# Shaping a minibinder for an Allobacillus DUF309 protein

The target is a DUF309 domain-containing protein from Allobacillus, or possibly one domain of it: MYPKQFLEYLYEFHYTRDYFECHEVLEDFWKNKTEMKRDSVWTGLIQLAVSLYHYRRGNMVGAKKLIDRCNEKLMEHPDELDCLGLSNRELLTLVSDLQYNIDANVPYKSVDLPIASEKLKEKLQHFAIQKNEHTEYAYQVTDERVIHRHLKEFRNDH

The starting design is a minibinder of 94 residues: MSRFSPEIVELARAVISAAEALGDSRSEEHEDAFEEALAALLRQLRAEPERYDDERLRAIADYLVEELIDSDSLDMLSIAMRIERRILRLIEER

This is the structural model for those sequences.
């Protein structure tokens, strides 16, 4: 019962950290498959990804505006978050922590969305495997998960 | 000295104006005008890499993003993200 675009959002959010792509996929879904309500769980999730995009790049003003708007949207839709297989309580805590960290100029660190549904975790893992297309790029895409771990260390400059 | 040259300020204002028109009413004409304004800004930034170093490119991108995301509009957010990515691509090309 999960939209393909939500699975793709979760994939990019966790497996690639491509927050720009997170925004592209979910905005396309919001425009074409929903009533485009500005006050929705979808707009909140879009704003979360774009806030992290700006946070990672050091635009703290932009990151703060977006995480505050994200908080407002998600607080109004806790049941919809639960229906999507996310922990609404843990997600709202995560957003609140991001608000404080951005205000305090804490350096960016990646975060993981609190997936509560085991079915969603399994579907996400399956989606990630299919995204790799093992017959064409399976070896290199599997190595990309390892490379991403190494790139995280390089990007974070230990 | 001023933060940016008068030429860059005028080009940035043209990008903002075209972005706002596109965000208010999506049309082929508004998309073409937006792309033309953005291309003009990018040409000027690309032409003087010593004047527009990485720090200045980031400042210009941040300024445009901040100007465009004052509204709670996902269309304006999307346009702002397009502008930022195009400007920051200049850093990657160097």
């Amino acid at each position: 019962m999960y939209p393909k675009q939500f699975l793709e959002y979760l994939y990019e959010f966790h497996y690639t950290r491509d927050y720009f792509e997170c925004h592209e996929v979910l905005e396309d879904f919001w425009k074409n498959k929903t009533e485009m309500k500005r006050d929705s769980v979808w707009t909140g999730l879009i704003q979360l990804a774009v806030s992290l995009y700006h946070y990672r790049r050091g635009n703290m003003v932009g990151a703060k505006k977006l995480i505050d708007r994200c908080n407002e949207k998600l607080m109004e839709h806790p049941d919809e978050l639960d229906c999507l297989g996310l922990s609404n309580r843990e997600l709202l805590t995560l957003v609140s922590d991001l608000q404080y960290n951005i205000d305090a100029n804490v350096p960016y660190k990646s975060v993981d969305l609190p997936i509560a549904s085991e079915k969603l975790k399994e579907k996400l893992q399956h989606f990630a495997i299919q995204k790799n297309e093992h017959t064409e790029y399976a070896y290199q895409v599997t190595d990309e998960r390892v490379i991403h771990r190494h790139l995280k260390e390089f990007r974070n400059d230990h | 000295m001023s933060r940016f040259s008068p030429e860059i300020v005028e080009l940035a204002r043209a990008v903002i104006s075209a972005a706002e028109a596109l965000g208010d009413s999506r049309s082929e004409e508004h998309e073409d005008a937006f792309e033309e304004a953005l291309a003009a800004l990018l040409r000027q930034l690309r032409a003087e890499p010593e004047r527009y170093d990485d720090e200045r490119l980031r400042a210009i991108a941040d300024y445009l993003v901040e100007e465009l995301i004052d509204s709670d509009s996902l269309d304006m957010l999307s346009i702002a993200m397009r502008i930022e990515r195009r400007i920051l691509r200049l850093i990657e090309e160097r």

The site is mostly helical. Target Phe20, Trp30, Ile46, Val50, Tyr53 and Leu66 offer hydrophobic surface, with polar residues such as Arg57, Asn59, Lys65 and Arg69 nearby. The binder meets them with helix 3, helix 4 and the loop between the two.

All structures here are computed, and every effect on binding comes from a calculated interface score rather than an experiment. Each trial makes one swap in the parent, meaning the best design so far.

## Helix 4 and the hydrophobic surface

What happens with L74H, given that binder Leu74 rests against target Trp30, Thr43 and Ile46? The swap is predicted to weaken binding and is dropped. The variant has no reliable pose, so its contacts are unknown, but a polar imidazole probably suits this largely nonpolar patch less well than leucine does.

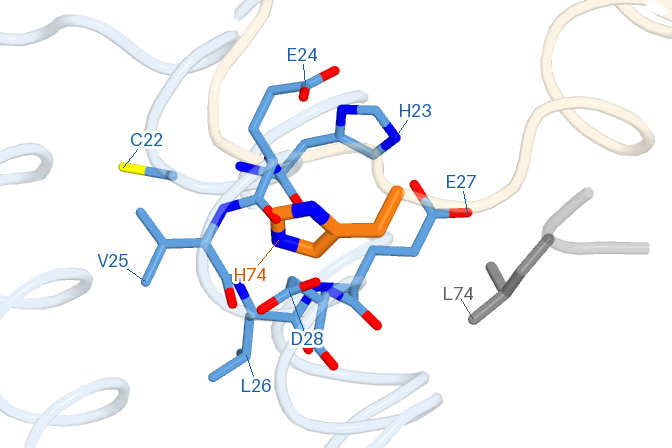
L74H laid onto the parent's pose, with the old side chain in gray, the new one in orange and target residues Cys22 through Asp28 in blue. In every panel, a dashed line is a polar contact in that particular model; the text counts only contacts that most of the models share.

Further along helix 4, binder Met81 sits among target Phe20, His23, Val50 and Tyr53, so how does M81L fare? It scores above the parent and is carried forward. Leucine keeps the same neighbors, while binder Glu84 gains a hydrogen bond to target His54 and binder Arg58 no longer lies near the like charge of target Arg57. Being less flexible than methionine, leucine may give up less freedom when it settles into the pocket.

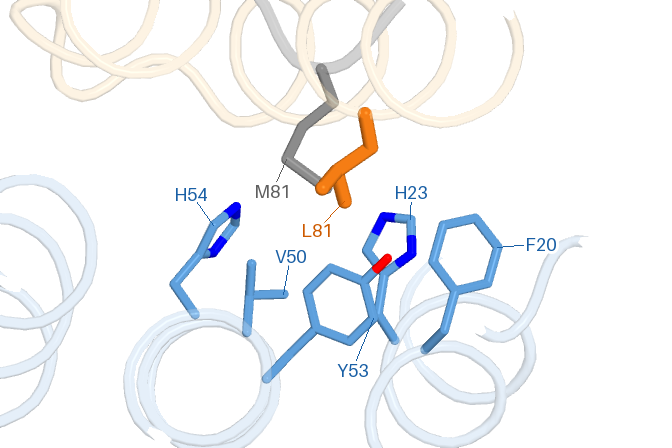
M81L with target Phe20, His23, Val50, Tyr53 and His54.

Does R86N matter, when binder Arg86 on helix 4 has no lasting contact with the target? The variant scores far below the parent, and arginine stays. No dependable pose emerges, and the contacts do not explain the loss. One possibility is that asparagine, a poor helix former, unsettles the helix.

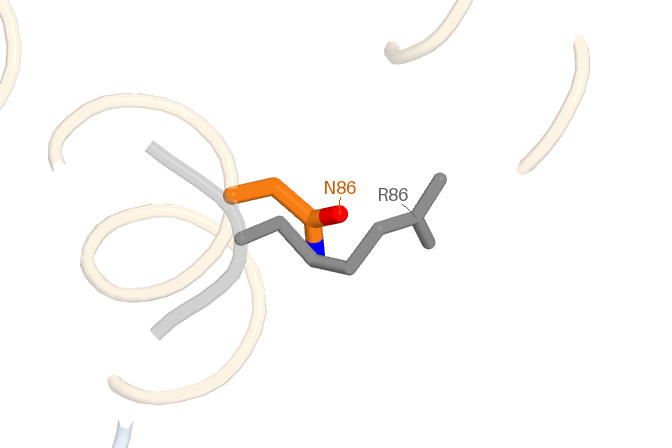
R86N, with no target residue near enough to be drawn.

Its neighbor, binder Arg85, only grazes target Phe20, Arg149 and His150 in this parent. What does R85H do? It is predicted to weaken binding and is set aside. The variant cannot be placed with confidence; perhaps the shorter, mostly neutral histidine misses surface that arginine can reach.

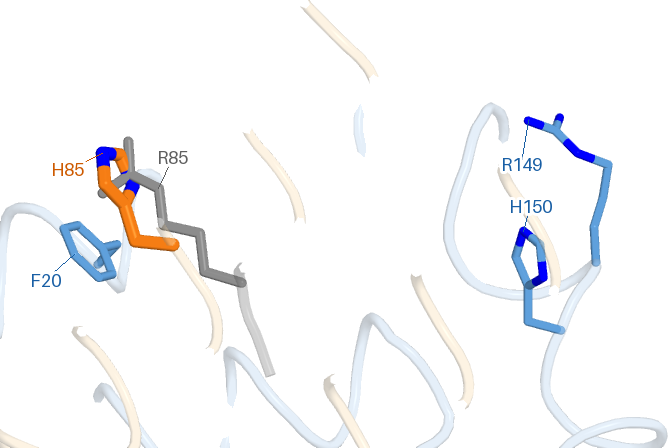
R85H near target Phe20, Arg149 and His150.

What comes of A80S, which adds a hydroxyl to binder Ala80, a helix 4 residue with no regular target partner? The design scores far above the parent and replaces it. Ser80 has no steady partner either. Elsewhere, binder Glu84 trades its hydrogen bond to target His54 for one to Tyr53, and binder Arg58 is again close to target Arg57. A small adjustment in how the helix sits may be involved, but the contacts do not account for so large a gain.

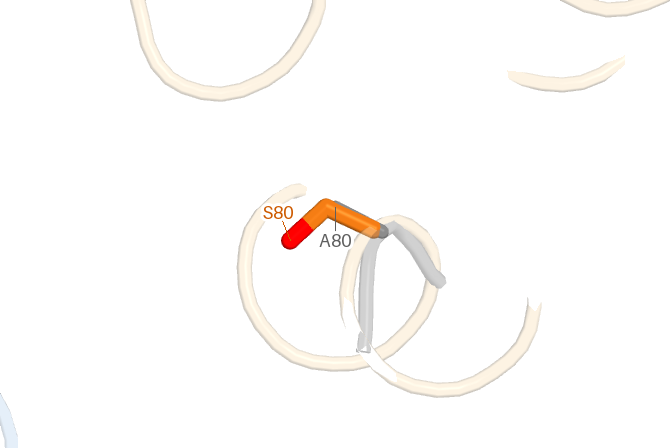
A80S, with no target residue within drawing range.

## Helix 3 and its polar neighbors

On helix 3, binder Arg58 holds its positive charge near that of target Arg57. How does the uncharged swap R58I compare? It scores about level with the parent, which is retained. Ile58 makes no consistent target contact, and binder Arg89 picks up one with target Phe154. The pairing of like charges seems to cost little, possibly because water screens it.

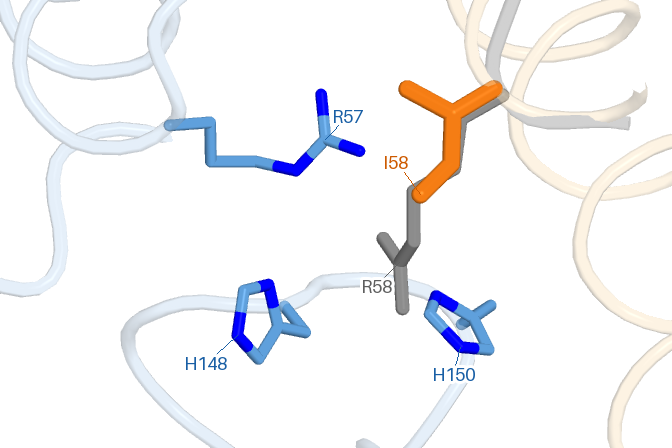
R58I with target Arg57, His148 and His150.

One turn along, binder Asp62 leans on target Asn59, so what is the effect of D62S? Predicted binding weakens sharply, and the swap is discarded. With no trustworthy pose to inspect, the reason is a guess: serine may lack the reach or the negative charge that suits this spot, close to target Arg57.

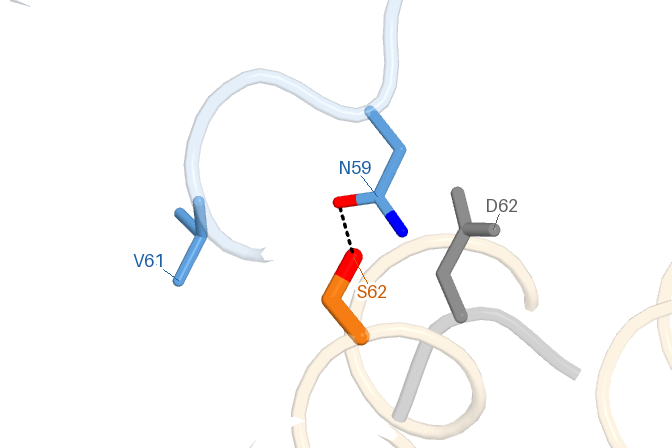
D62S beside target Asn59 and Val61.

What if V65A trims binder Val65, which lies against target His54 from helix 3? This variant falls far below the parent and is not kept. Its placement on the target is uncertain. Removing two methyl groups probably takes away the surface that meets the histidine ring.

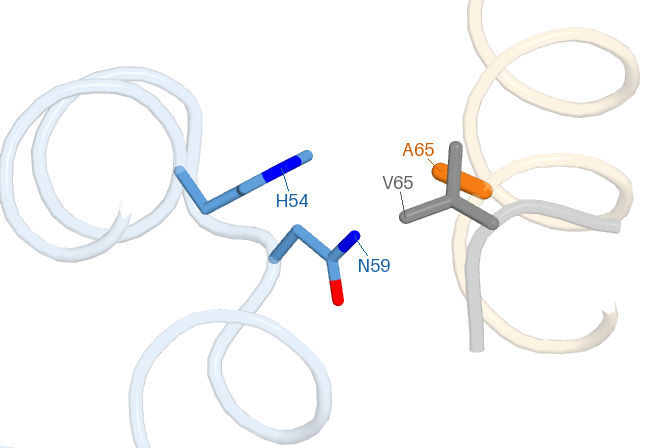
V65A beside target His54 and Asn59.

## The edges of the interface

Binder Arg82 on helix 4 touches nothing on the target consistently. What does an aromatic ring do there, in R82Y? The swap is predicted to strengthen binding and joins M81L and A80S in the parent. Tyr82 packs against target Phe154, and binder Arg85 settles onto target Phe20, although binder Leu88 and Glu92 let go of target His150 and Leu151, respectively. The new pairing of aromatic rings plausibly helps outweigh those losses.

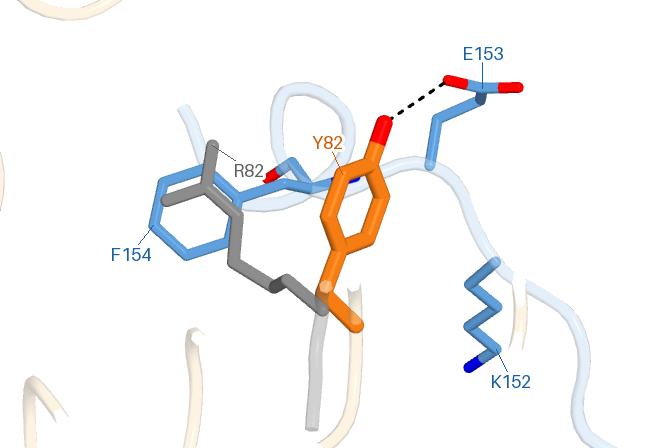
R82Y with target Lys152, Glu153 and Phe154.

How does the same substitution fare on helix 3 as R58Y, with binder Arg58 still near target Arg57? It scores far below the parent, so Arg58 remains. No convincing pose is found. Since isoleucine removes the charge at no evident cost, the likelier problem is the bulk or shape of the tyrosine ring.

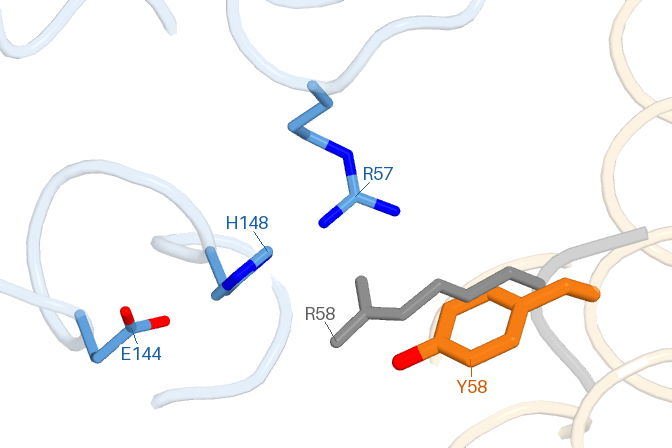
R58Y with target Arg57, Glu144 and His148.

At the end of helix 4, binder Glu93 has no stable contact with the target. Does neutralizing it with E93Q make a difference? Binding is predicted to weaken, and the parent stands. Gln93 also lacks a steady partner, while binder Arg85 loses its packing against target Phe20. The effect looks indirect, perhaps arising from a changed balance of charges along this arginine-rich helix.

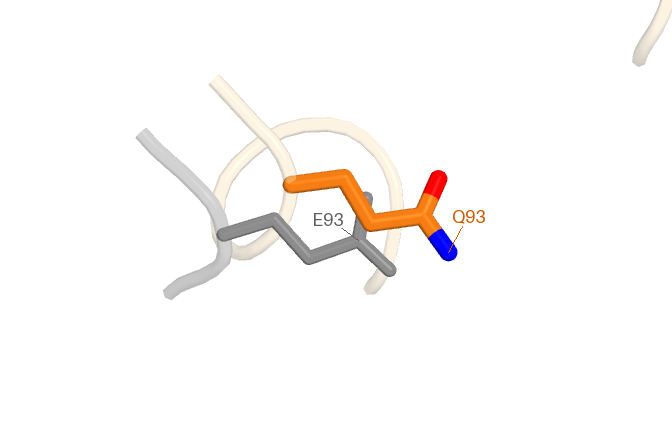
E93Q, with no target residue close enough to appear.

In the current parent, binder Asp62 both touches target Asn59 and forms a hydrogen bond with it. What does D62S do in this setting? Once more it scores far below the parent and is dropped. The pose is again unresolved, which fits the idea that a short hydroxyl cannot stand in for this carboxylate.

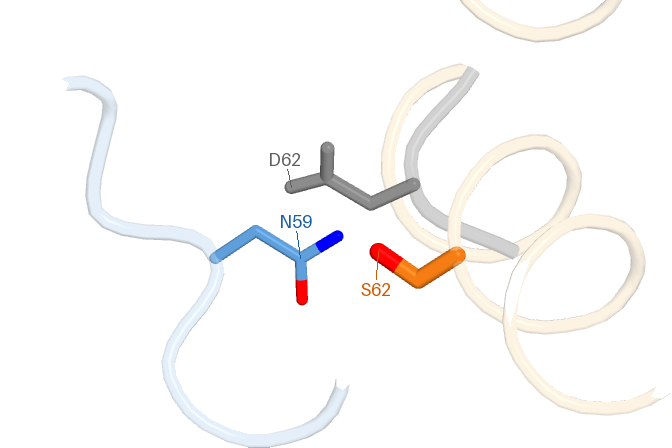
D62S next to target Asn59.

## The contact faces of helices 3 and 4

What follows when L81R puts a charge where binder Leu81 meets target Phe20, His23, Val50 and Tyr53? A large loss of binding is predicted, and leucine is kept. The variant yields no credible pose. Methionine and leucine both fit here, so the likely obstacle is burying a long, charged side chain in a mostly nonpolar pocket.

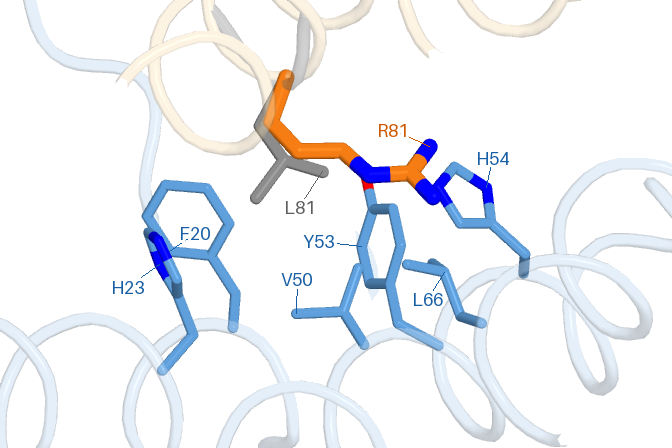
L81R laid onto the parent's pose, among target Phe20, His23, Val50, Tyr53, His54 and Leu66.

A turn earlier on helix 4, binder Leu77 presses against target Val50 and Leu66. Where does L77P land? It lands far below the parent and goes no further. The binder's position cannot be established. Proline has no backbone NH for a helical hydrogen bond, so it may distort the helix as well as remove leucine's packing.

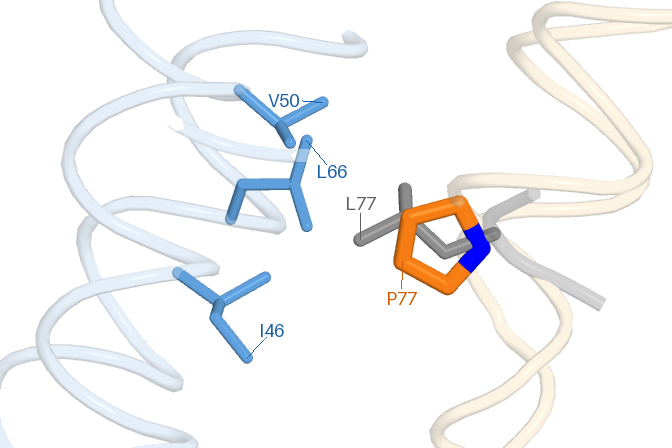
L77P with target Ile46, Val50 and Leu66.

What about D62E, which keeps the charge of binder Asp62 but lengthens the side chain that hydrogen bonds to target Asn59? It is predicted to weaken binding greatly, leaving the parent unchanged. There is no firm pose to read contacts from. Taken with the serine trials, this suggests that charge alone is not enough and that aspartate's exact reach matters.

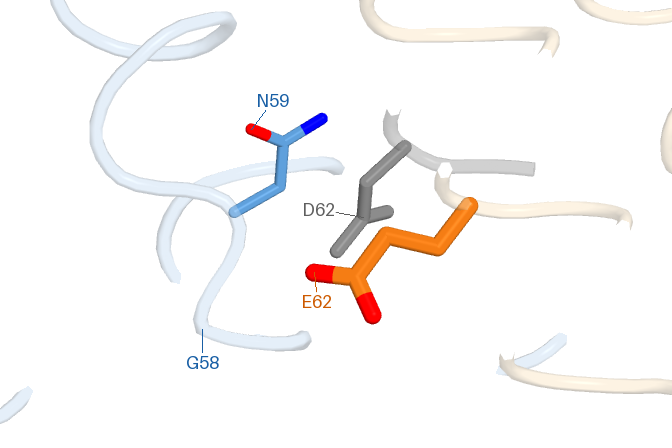
D62E next to target Gly58 and Asn59.

How does the patch of target Trp30, Thr43 and Ile46 respond when L74W enlarges its partner, binder Leu74? The design scores far below the parent and is rejected. Of those neighbors, Trp74 reaches only Trp30, and the binder shifts. In the adjoining binder loop, Asp70 and Ser71 lose their backbone hydrogen bonds to target Arg69, and Asp72 loses its hydrogen bond to target Gln47. The indole appears too large to sit where leucine does.

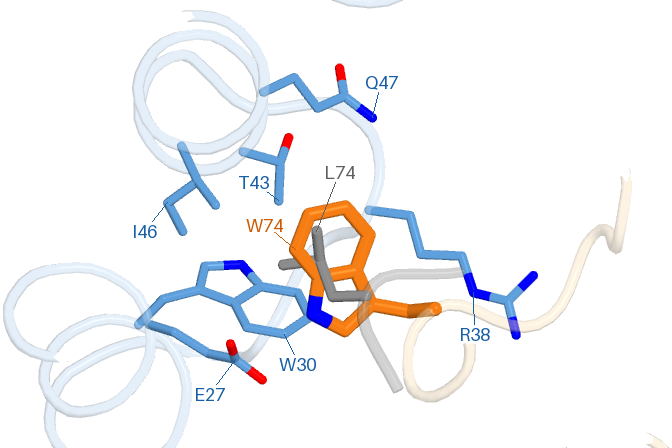
L74W with target Glu27, Trp30, Arg38, Thr43, Ile46 and Gln47.

Binder Val65 still rests on target His54, so what does V65A do now that the parent carries Tyr82? Predicted binding is again much weaker, and valine stays. This time there is a pose, in which Ala65 only brushes target His54 and Asn59. Binder Ile69 gains contact with target His54, and binder Asp72 forms a salt bridge with target Arg69. However, binder Ile69 and Asp70 lose their backbone hydrogen bonds to that arginine, and Asp70 loses its salt bridge with target Lys65. Valine may act as a spacer that keeps the loop aligned.

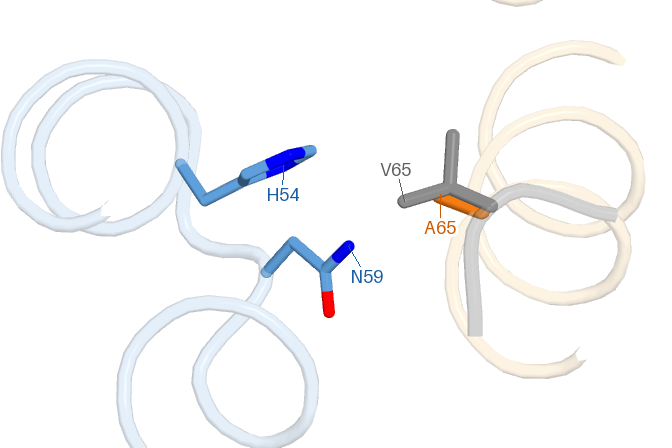
V65A with target His54 and Asn59.

## The whole interface

The best design carries A80S, M81L and R82Y, scores far above the start and has a confidently predicted interface: MSRFSPEIVELARAVISAAEALGDSRSEEHEDAFEEALAALLRQLRAEPERYDDERLRAIADYLVEELIDSDSLDMLSISLYIERRILRLIEER

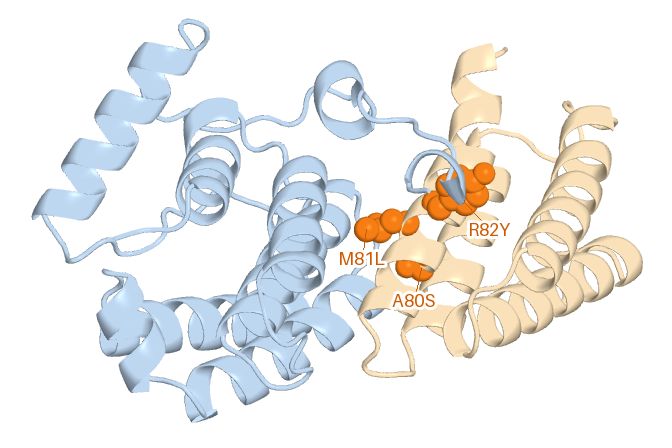
The final complex, with the target in pale blue, the binder in pale orange and the side chains that differ from the start as orange spheres.

The predictions favor medium-sized aliphatic side chains along binder helix 4: Leu74 against target Trp30, Thr43 and Ile46, Leu77 against target Val50 and Leu66, and Leu81 among target Phe20, His23, Val50 and Tyr53. Beside this row, they favor tyrosine at binder position 82 to meet target Phe154, and serine at 80, for reasons the contacts leave open. Arginine is preferred to histidine at 85, where in the final model it lies on target Phe20 and forms hydrogen bonds to target Tyr53 and the backbone of Ile147 and His148.

On helix 3, the modelled preference is for a close fit, with binder Asp62 at target Asn59 and binder Val65 on target His54. The hydrogen bonds from the backbone of binder residues 69 to 71 to target Arg69 also look worth preserving, though no trial isolates them.

The predictions argue against histidine or tryptophan at binder position 74, proline at 77, a buried positive charge at 81, a shorter or longer side chain at 62, a smaller one at 65 and a bulky ring at 58. They also favor keeping binder Arg86 and Glu93, even though neither has a steady partner on the target.